Client: The site on this Sporomusa spore coat protein is a helical surface where oily side chains lie among charged ones. How can a nanobody cover the former while satisfying the latter?

The target is: MNQTIPNSLTDRDIVMNMLKDSKFALNSMSMALMETTNSQLRDIITNDFMASINEHYALSDLAISKQWYMAYLTPQEQLRNQLLLINQTNNI

The starting nanobody is: QVQLQESGGGLVQAGGSLRLSCTYSGQIFRLAIMGWFRQAPGKERETVATIFSTLGTTQYADAVKGRFTISRDNAKDTVYLEMNSLKPEDTAVYYCASFSLGSGDSLWDNWGQGTQVTVSS

This is the structural model for those sequences.
Amino acid sequence: MNQTIPNSLTDRDIVMNMLKDSKFALNSMSMALMETTNSQLRDIITNDFMASINEHYALSDLAISKQWYMAYLTPQEQLRNQLLLINQTNNI
Amino acid sequence: QVQLQESGGGLVQAGGSLRLSCTYSGQIFRLAIMGWFRQAPGKERETVATIFSTLGTTQYADAVKGRFTISRDNAKDTVYLEMNSLKPEDTAVYYCASFSLGSGDSLWDNWGQGTQVTVSS
Repeated sequence: MNQTIPNSLTDRDIVMNMLKDSKFALNSMSMALMETTNSQLRDIITNDFMASINEHYALSDLAISKQWYMAYLTPQEQLRNQLLLINQTNNI
Repeated sequence: QVQLQESGGGLVQAGGSLRLSCTYSGQIFRLAIMGWFRQAPGKERETVATIFSTLGTTQYADAVKGRFTISRDNAKDTVYLEMNSLKPEDTAVYYCASFSLGSGDSLWDNWGQGTQVTVSS
């Protein structure tokens, strides 16, 4: 009786997937910079890299402001969160 | 401030192809998320495809994956939607929209006037 629930493309899905792809692209460009010895190609990749960093920050700030994306946690914060979760499960 | 103009709609037979264009005027095209949306009569407007940045990051609704391709030409400040293997359910008014990162509260704050796509069986 009730209808299909469409697999629609939400704004959150859009932004979070763009963030994932942006991280991959930045990693790839950093590797290309380390391997390039041609000065003209270095300039091109450097300009693209810097622009991509600015785009990543704008996209990340948007996701954080919408509460779609938790900021990266330090290793200490990640460990503390794991210990808190373990304590909650053990106190049944 | 930002103006969007769609073109390329029309009547096409099922299985056919169309290419939509959206020309963007504004100072921050490269920081805008650009998207195509569609609305059939009596239905809610839905996201079809989006594109962001010089990296060309794209996303598609499940209903159009493998059939539609979004792309952009930064030199012309234009976003395209290539629609292949069209089906009657693709019939809708297609809208181009943008959101400039870091400018406002609403994600999609600029819209074109729309272009009709009609797919006959």

Consultant: We can compare each mutant with the reference, the best design so far. Every structure and binding effect here is computed, not measured. Numbering runs sequentially along each chain, without an antibody scheme.

Client: Does Ile33Thr/Phe52Gln/Phe99Asp/Asp105Gln improve on the starting nanobody?

Consultant: No, predicted binding declines. In the reference, Ile33 and Phe52 cover the target's Met18, Phe99 meets its Leu62, and the Asp105 backbone hydrogen-bonds to its Lys66. The mutant cannot be placed reliably, plausibly because polar groups replace that hydrophobic cover.

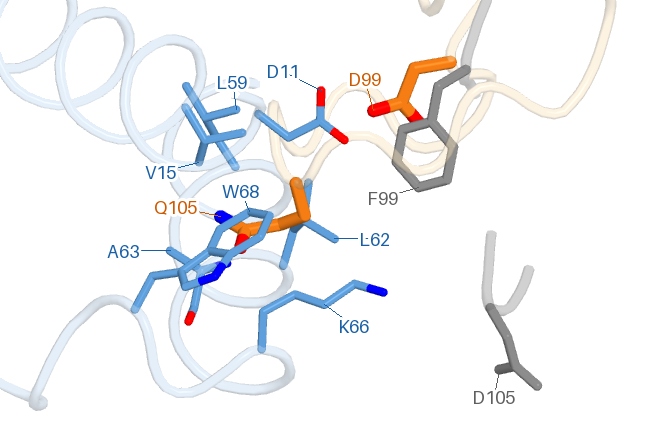
Asp105Gln and Phe99Asp are overlaid on the earlier pose near target Leu62 and Lys66, with old side chains gray, new ones orange and target residues blue. The close-ups each come from a single predicted structure, whose polar contacts are dashed; a bond that most other predictions lack is treated as absent in the text.

Client: Evaluate Thr54Gly/Leu107Phe: better, worse or equivalent?

Consultant: Far better in the prediction, and it becomes the reference. In CDR3, Leu107 rests against target Asp11, whereas Phe107 also reaches target Val15 and Leu62, suggesting that the ring fills a hydrophobic space. Binder position 54 only grazes target Glu55 either way. Elsewhere, Arg30 gains a salt bridge to target Glu55 and Thr57 a hydrogen bond to target Asp21, while bonds to target Leu9 and Lys66 disappear.

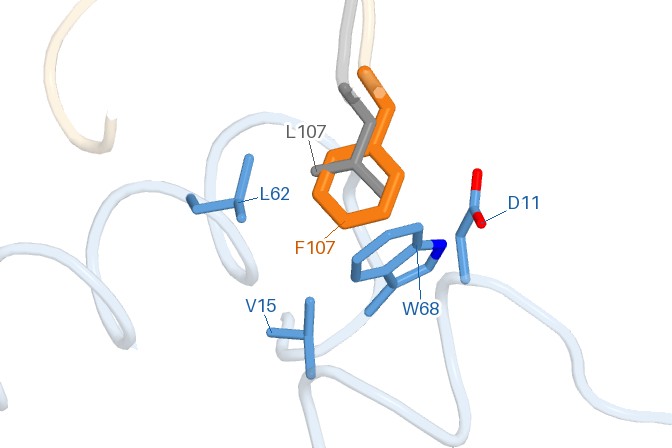
Leu107Phe is shown with target Asp11, Val15, Leu62 and Trp68.

Client: True or false: Phe107His/Trp108His strengthens binding.

Consultant: False; predicted binding gets far weaker, and no dependable pose emerges. Histidine is smaller and more polar, so it may reproduce neither the packing of Phe107 nor the hydrogen bond from Trp108 to target Asp11.

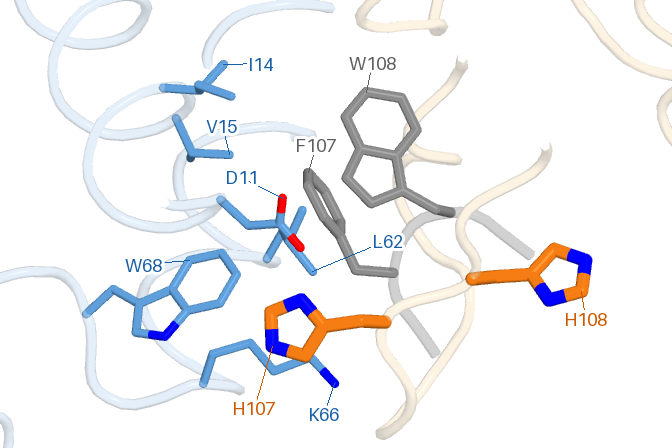
Phe107His and Trp108His are shown with target Asp11, Val15 and Leu62.

Client: Should Phe52Leu/Ser53Thr count as a gain-of-binding mutant?

Consultant: Yes, it gains predicted binding, and both CDR2 replacements are kept. Leu52 retains the ring's contacts with target Met18, Glu55 and Leu59. Thr53 brushes Glu55, where Ser53 has no stable contact. The binder's Gly54 and Leu55 backbones now hydrogen-bond to Glu55, although its Arg30 salt bridge is lost. Perhaps the smaller leucine lets the loop settle against the carboxylate.

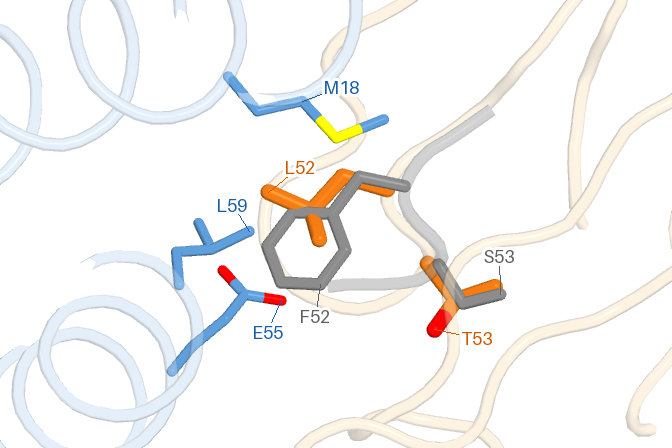
Phe52Leu and Ser53Thr are shown with target Met18, Glu55 and Leu59.

Client: Compared with that reference, does Leu31Phe/Thr57Ser improve binding?

Consultant: No, predicted binding is on a par, so the reference stays. In CDR1, Phe31 lies against target Asn54 and Glu55, while Leu31 merely skims Glu55. Ser57 preserves threonine's contact with target Met18 and hydrogen bond to target Asp21, so the methyl group seems dispensable.

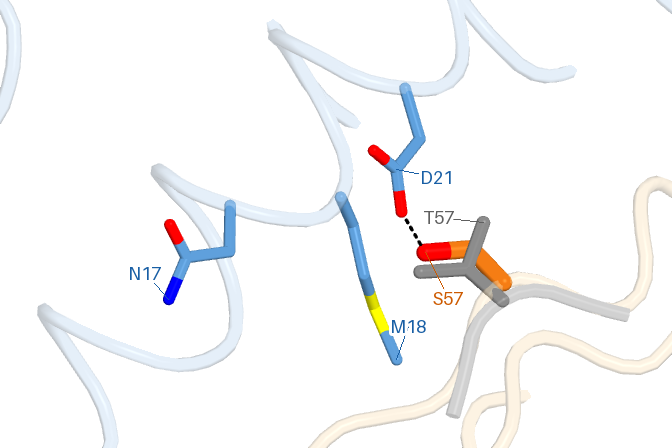
Thr57Ser is shown with target Asn17, Met18 and Asp21.

Client: How does Leu31Tyr/Leu52Pro/Gly54Ser/Thr57Ala rate: better, worse or equivalent?

Consultant: Far worse, as modelled. Tyr31 reaches target Ser52 and Glu55, but the binder's Pro52 and Ser54 lose their hold on the target, and Ala57 bonds to target Asp21 only through its backbone. Binder Leu55 also loses its packing, suggesting a distorted CDR2.

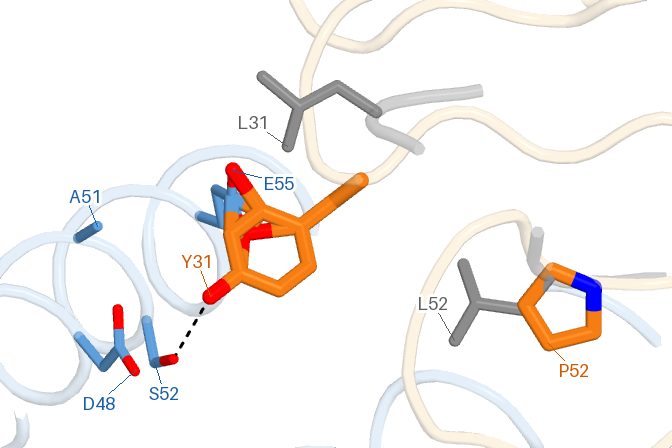
Leu31Tyr and Leu52Pro are shown near target Ser52 and Glu55, with the old binder overlaid on the new pose.

Client: True or false: Thr53Ile/Phe107Arg tightens binding.

Consultant: False; computed binding is far weaker, with no trustworthy placement. Thr53 hardly touches the target, so I suspect the exchange of Phe107 for a charge beside target Val15 and Leu62, though the replacements are not separated.

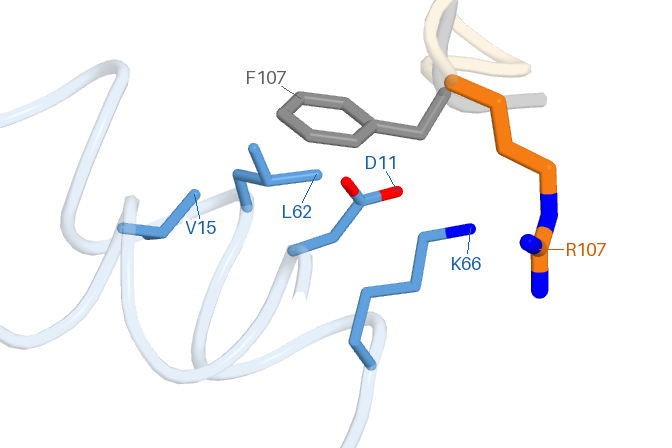
Phe107Arg is shown with target Asp11, Val15, Leu62 and Lys66.

Client: Is Ile51Asn/Leu52Lys a gain-of-binding mutant?

Consultant: No, it loses predicted binding. Lys52 forms a salt bridge with target Glu55 but gives up leucine's contact with target Leu59, and the Gly54 backbone bond disappears. Asn51 loses isoleucine's faint touch on target Met18. The new charge pair apparently cannot repay those losses.

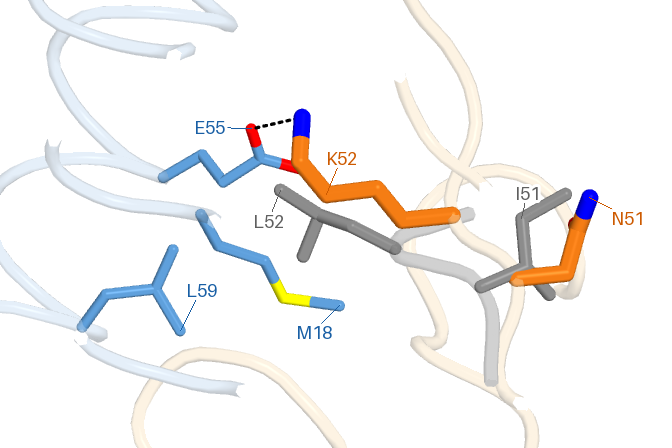
Leu52Lys and Ile51Asn are shown with target Met18, Glu55 and Leu59.

Client: Does Thr58Leu/Gln59Arg bind better than the reference?

Consultant: No, predicted binding declines sharply. The binder's Gln59 hydrogen-bonds to target Asn17 and the backbone of target Ile14. Arg59 still touches target Leu9 and Asn17 but makes neither bond, so the neutral amide seems the better fit. Binder position 58 stays marginal.

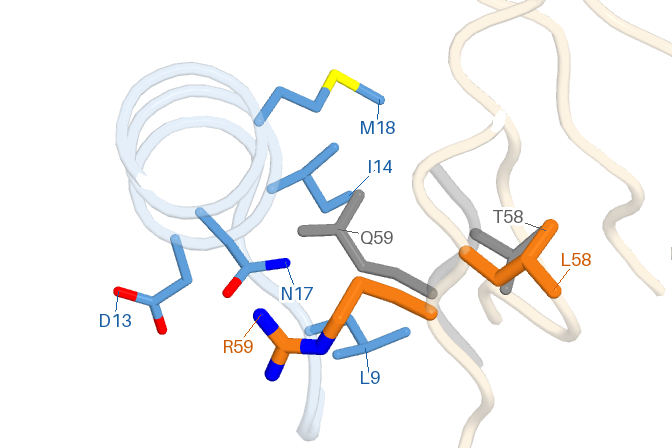
Gln59Arg and Thr58Leu are shown with target Leu9, Ile14 and Asn17.

Client: Evaluate Ile33Tyr/Leu101Tyr: better, worse or equivalent?

Consultant: Far worse by prediction, without a credible pose. In the reference, Ile33 meets target Met18, and Leu101 meets target Ala58 and Leu59. Tyrosines may be too bulky or polar for those places.

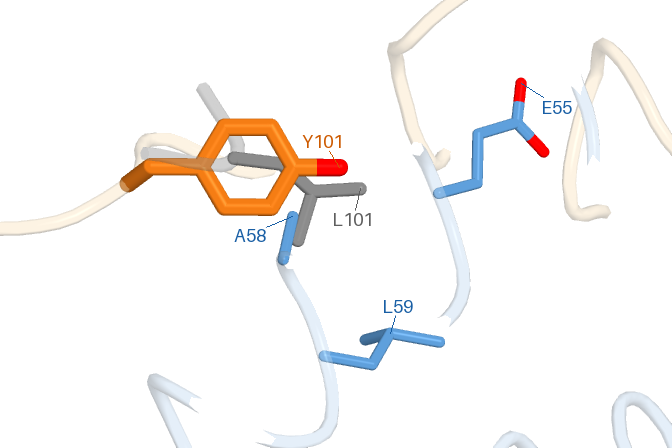
Leu101Tyr is shown with target Glu55, Ala58 and Leu59.

Client: True or false: Ile28Ser/Leu31Phe/Ala32Ser/Thr57Ser strengthens binding.

Consultant: True, predicted binding improves, and this becomes the reference. Phe31 spreads over target Asn54, Glu55 and Ala58, and Ser57 keeps the bond to target Asp21. Since Leu31Phe/Thr57Ser alone is neutral, adding Ile28Ser/Ala32Ser appears to matter. Neither position holds a target contact before or after, so they may act through the shape of CDR1.

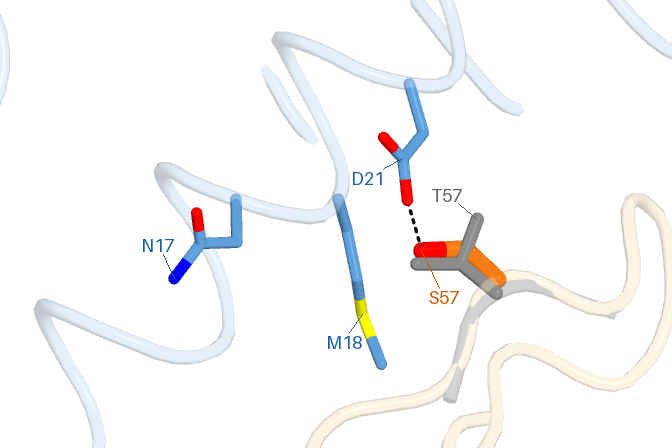
Thr57Ser is shown beside target Asn17, Met18 and Asp21.

Client: Should Phe31Leu/Thr53Ser be considered a gain?

Consultant: No, it loses binding in the model. Leu31 keeps target Glu55 but misses target Asn54 and Ala58, consistent with a need for the broader ring. Binder position 53 remains peripheral, while binder Gln59 slips off target Ile14 and Met18.

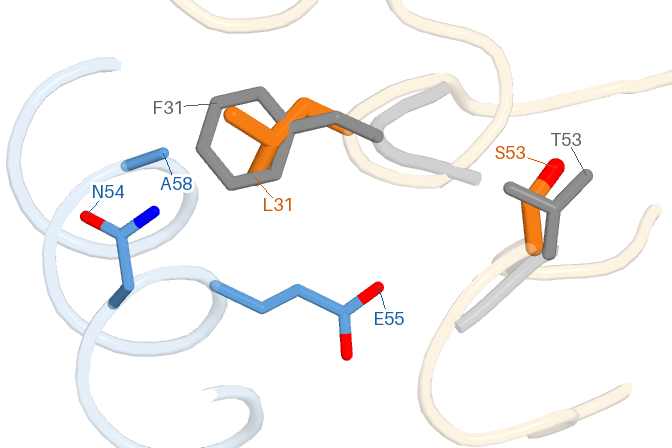
Phe31Leu and Thr53Ser are shown with target Asn54, Glu55 and Ala58.

Client: Against the reference, does Phe31Ser/Phe99Asn improve binding?

Consultant: No, computed binding declines. Ser31 keeps none of the ring's contacts, and Asn99 only grazes target Leu62, which Phe99 covers. Smaller polar side chains probably leave this helix too exposed.

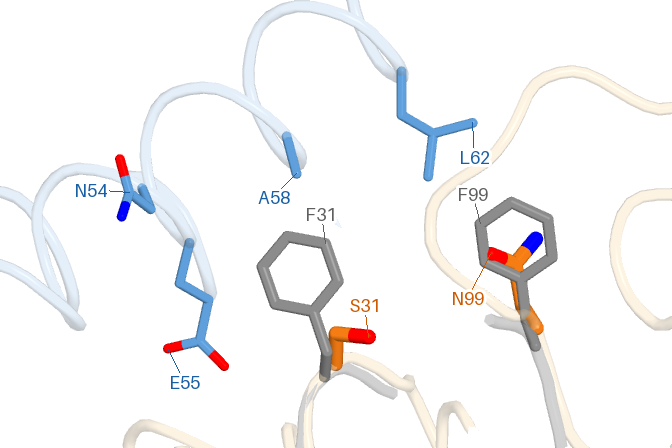
Phe31Ser and Phe99Asn are shown with target Asn54, Glu55, Ala58 and Leu62.

Client: Is Thr50Gln/Ile51Glu better, worse or equivalent?

Consultant: Far worse in the prediction, with the pose unresolved. Thr50 sits against target Ile14, and Ile51 brushes target Met18. A longer amide and a new charge may fit poorly beside this hydrophobic patch, or disturb CDR2.

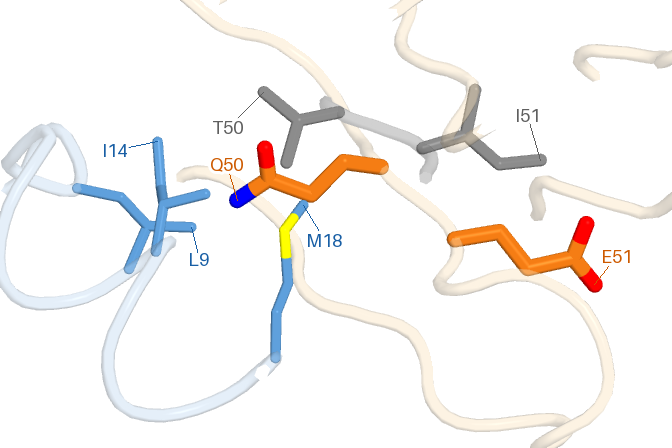
Thr50Gln and Ile51Glu are shown with target Leu9, Ile14 and Met18.

Client: True or false: Arg30Ser/Phe107Leu strengthens binding.

Consultant: False; modelled binding gets weaker. Leu107 retains target Asp11 and Leu62 but trades target Val15 for Lys66. Ser30 loses only a glancing contact with target Glu55, making the missing ring the likelier cause.

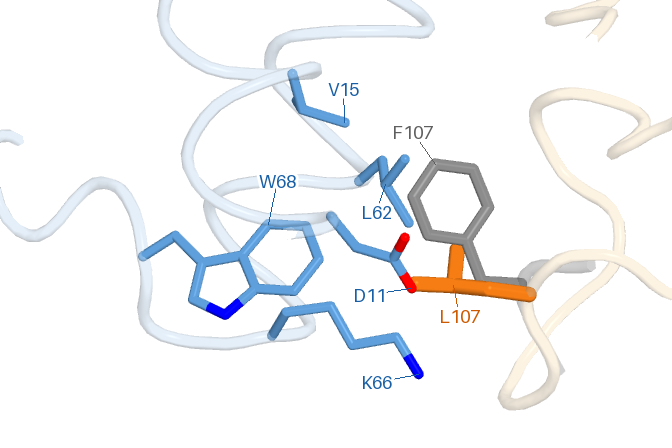
Phe107Leu is shown with target Asp11, Val15, Leu62 and Lys66.

Client: Does Phe31Ile/Gly54Met qualify as a gain?

Consultant: No, the predicted loss is large. Ile31 loses the ring's packing. Met54 touches target Ala51 and Glu55, but the backbone bonds from binder positions 54 and 55 to Glu55 vanish. A long side chain may obstruct the close approach that glycine allows.

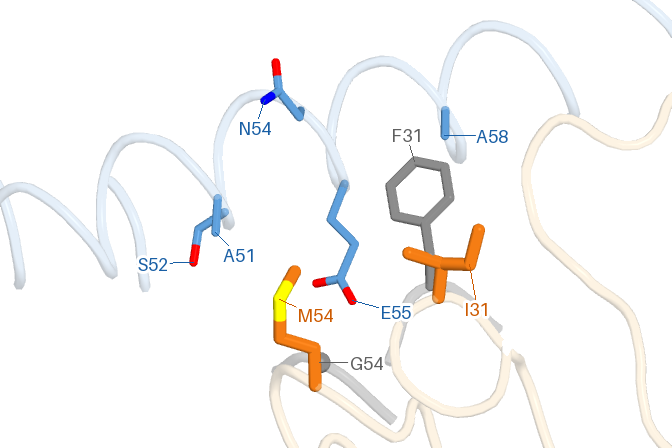
Phe31Ile and Gly54Met are shown with target Ala51, Asn54, Glu55 and Ala58.

Client: Does Ile33Thr/Gly54Leu improve on the reference?

Consultant: No, predicted binding falls steeply, and no reliable complex emerges. Threonine offers target Met18 less hydrophobic surface than isoleucine, while leucine may crowd the backbone bonded to target Glu55. Either could contribute.

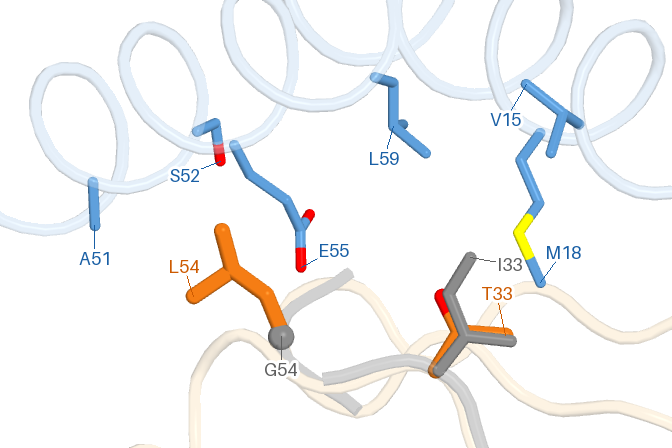
Ile33Thr and Gly54Leu are overlaid on the earlier pose near target Met18 and Glu55.

Client: Evaluate Leu52Phe/Phe107Leu: better, worse or equivalent?

Consultant: Far worse, as computed. Phe52 touches the same target residues as leucine, yet the binder's Gly54 and Leu55 lose their backbone bonds to target Glu55. Leu107 again misses target Val15. This supports a compact side chain at binder position 52 and a ring at 107.

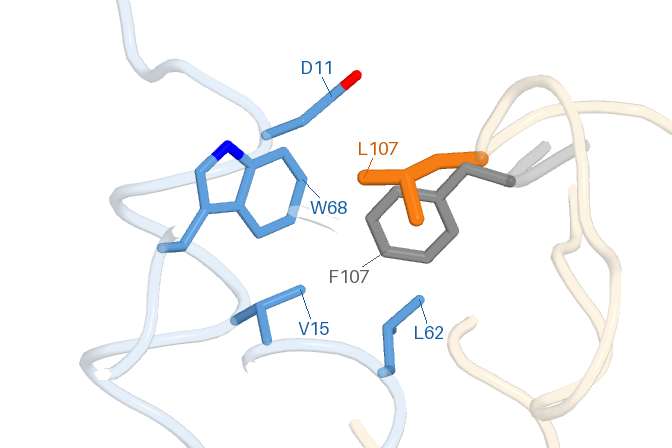
Phe107Leu is shown with target Asp11, Val15, Leu62 and Trp68.

Client: Which design comes out best overall?

Consultant: The one carrying Ile28Ser/Leu31Phe/Ala32Ser/Phe52Leu/Ser53Thr/Thr54Gly/Thr57Ser/Leu107Phe. It is predicted to bind far better than the start, with a confidently modelled interface.

Its sequence is: QVQLQESGGGLVQAGGSLRLSCTYSGQSFRFSIMGWFRQAPGKERETVATILTGLGSTQYADAVKGRFTISRDNAKDTVYLEMNSLKPEDTAVYYCASFSLGSGDSFWDNWGQGTQVTVSS

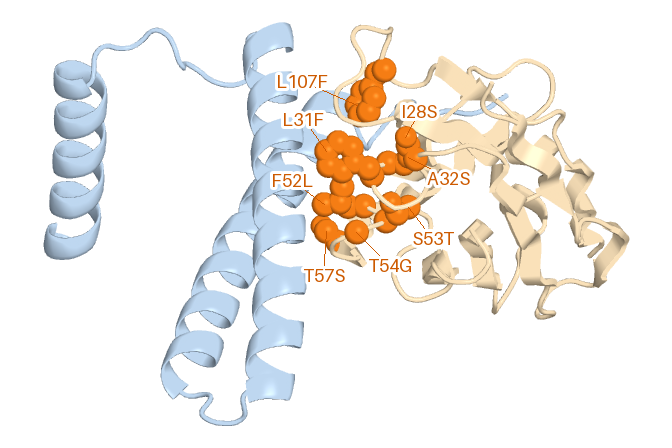
The final complex shows the target in pale blue and the binder in pale orange, with side chains that differ from the start as orange spheres.

Client: What does this target want from a binder?

Consultant: The predictions favor hydrophobic cover sized to each spot. That means Phe107 against target Val15 and Leu62, Phe99 also on Leu62, and Phe31 across target Asn54, Glu55 and Ala58, accompanied by binder Ser28 and Ser32. Around target Met18 they favor aliphatic Ile33 and Leu52, with compact Thr50 on target Ile14 and neutral Gln59 beside target Asn17.

For the target's acids, they favor uncharged hydrogen-bond donors: Trp108 for Asp11, a serine or threonine at 57 for Asp21, and the Gly54 and Leu55 backbones for Glu55.

They disfavor polar or charged substitutes at the hydrophobic positions, bulk at binder position 54, proline at 52 and arginine at 59. Because every mutant combines replacements, these preferences for individual positions remain inferences.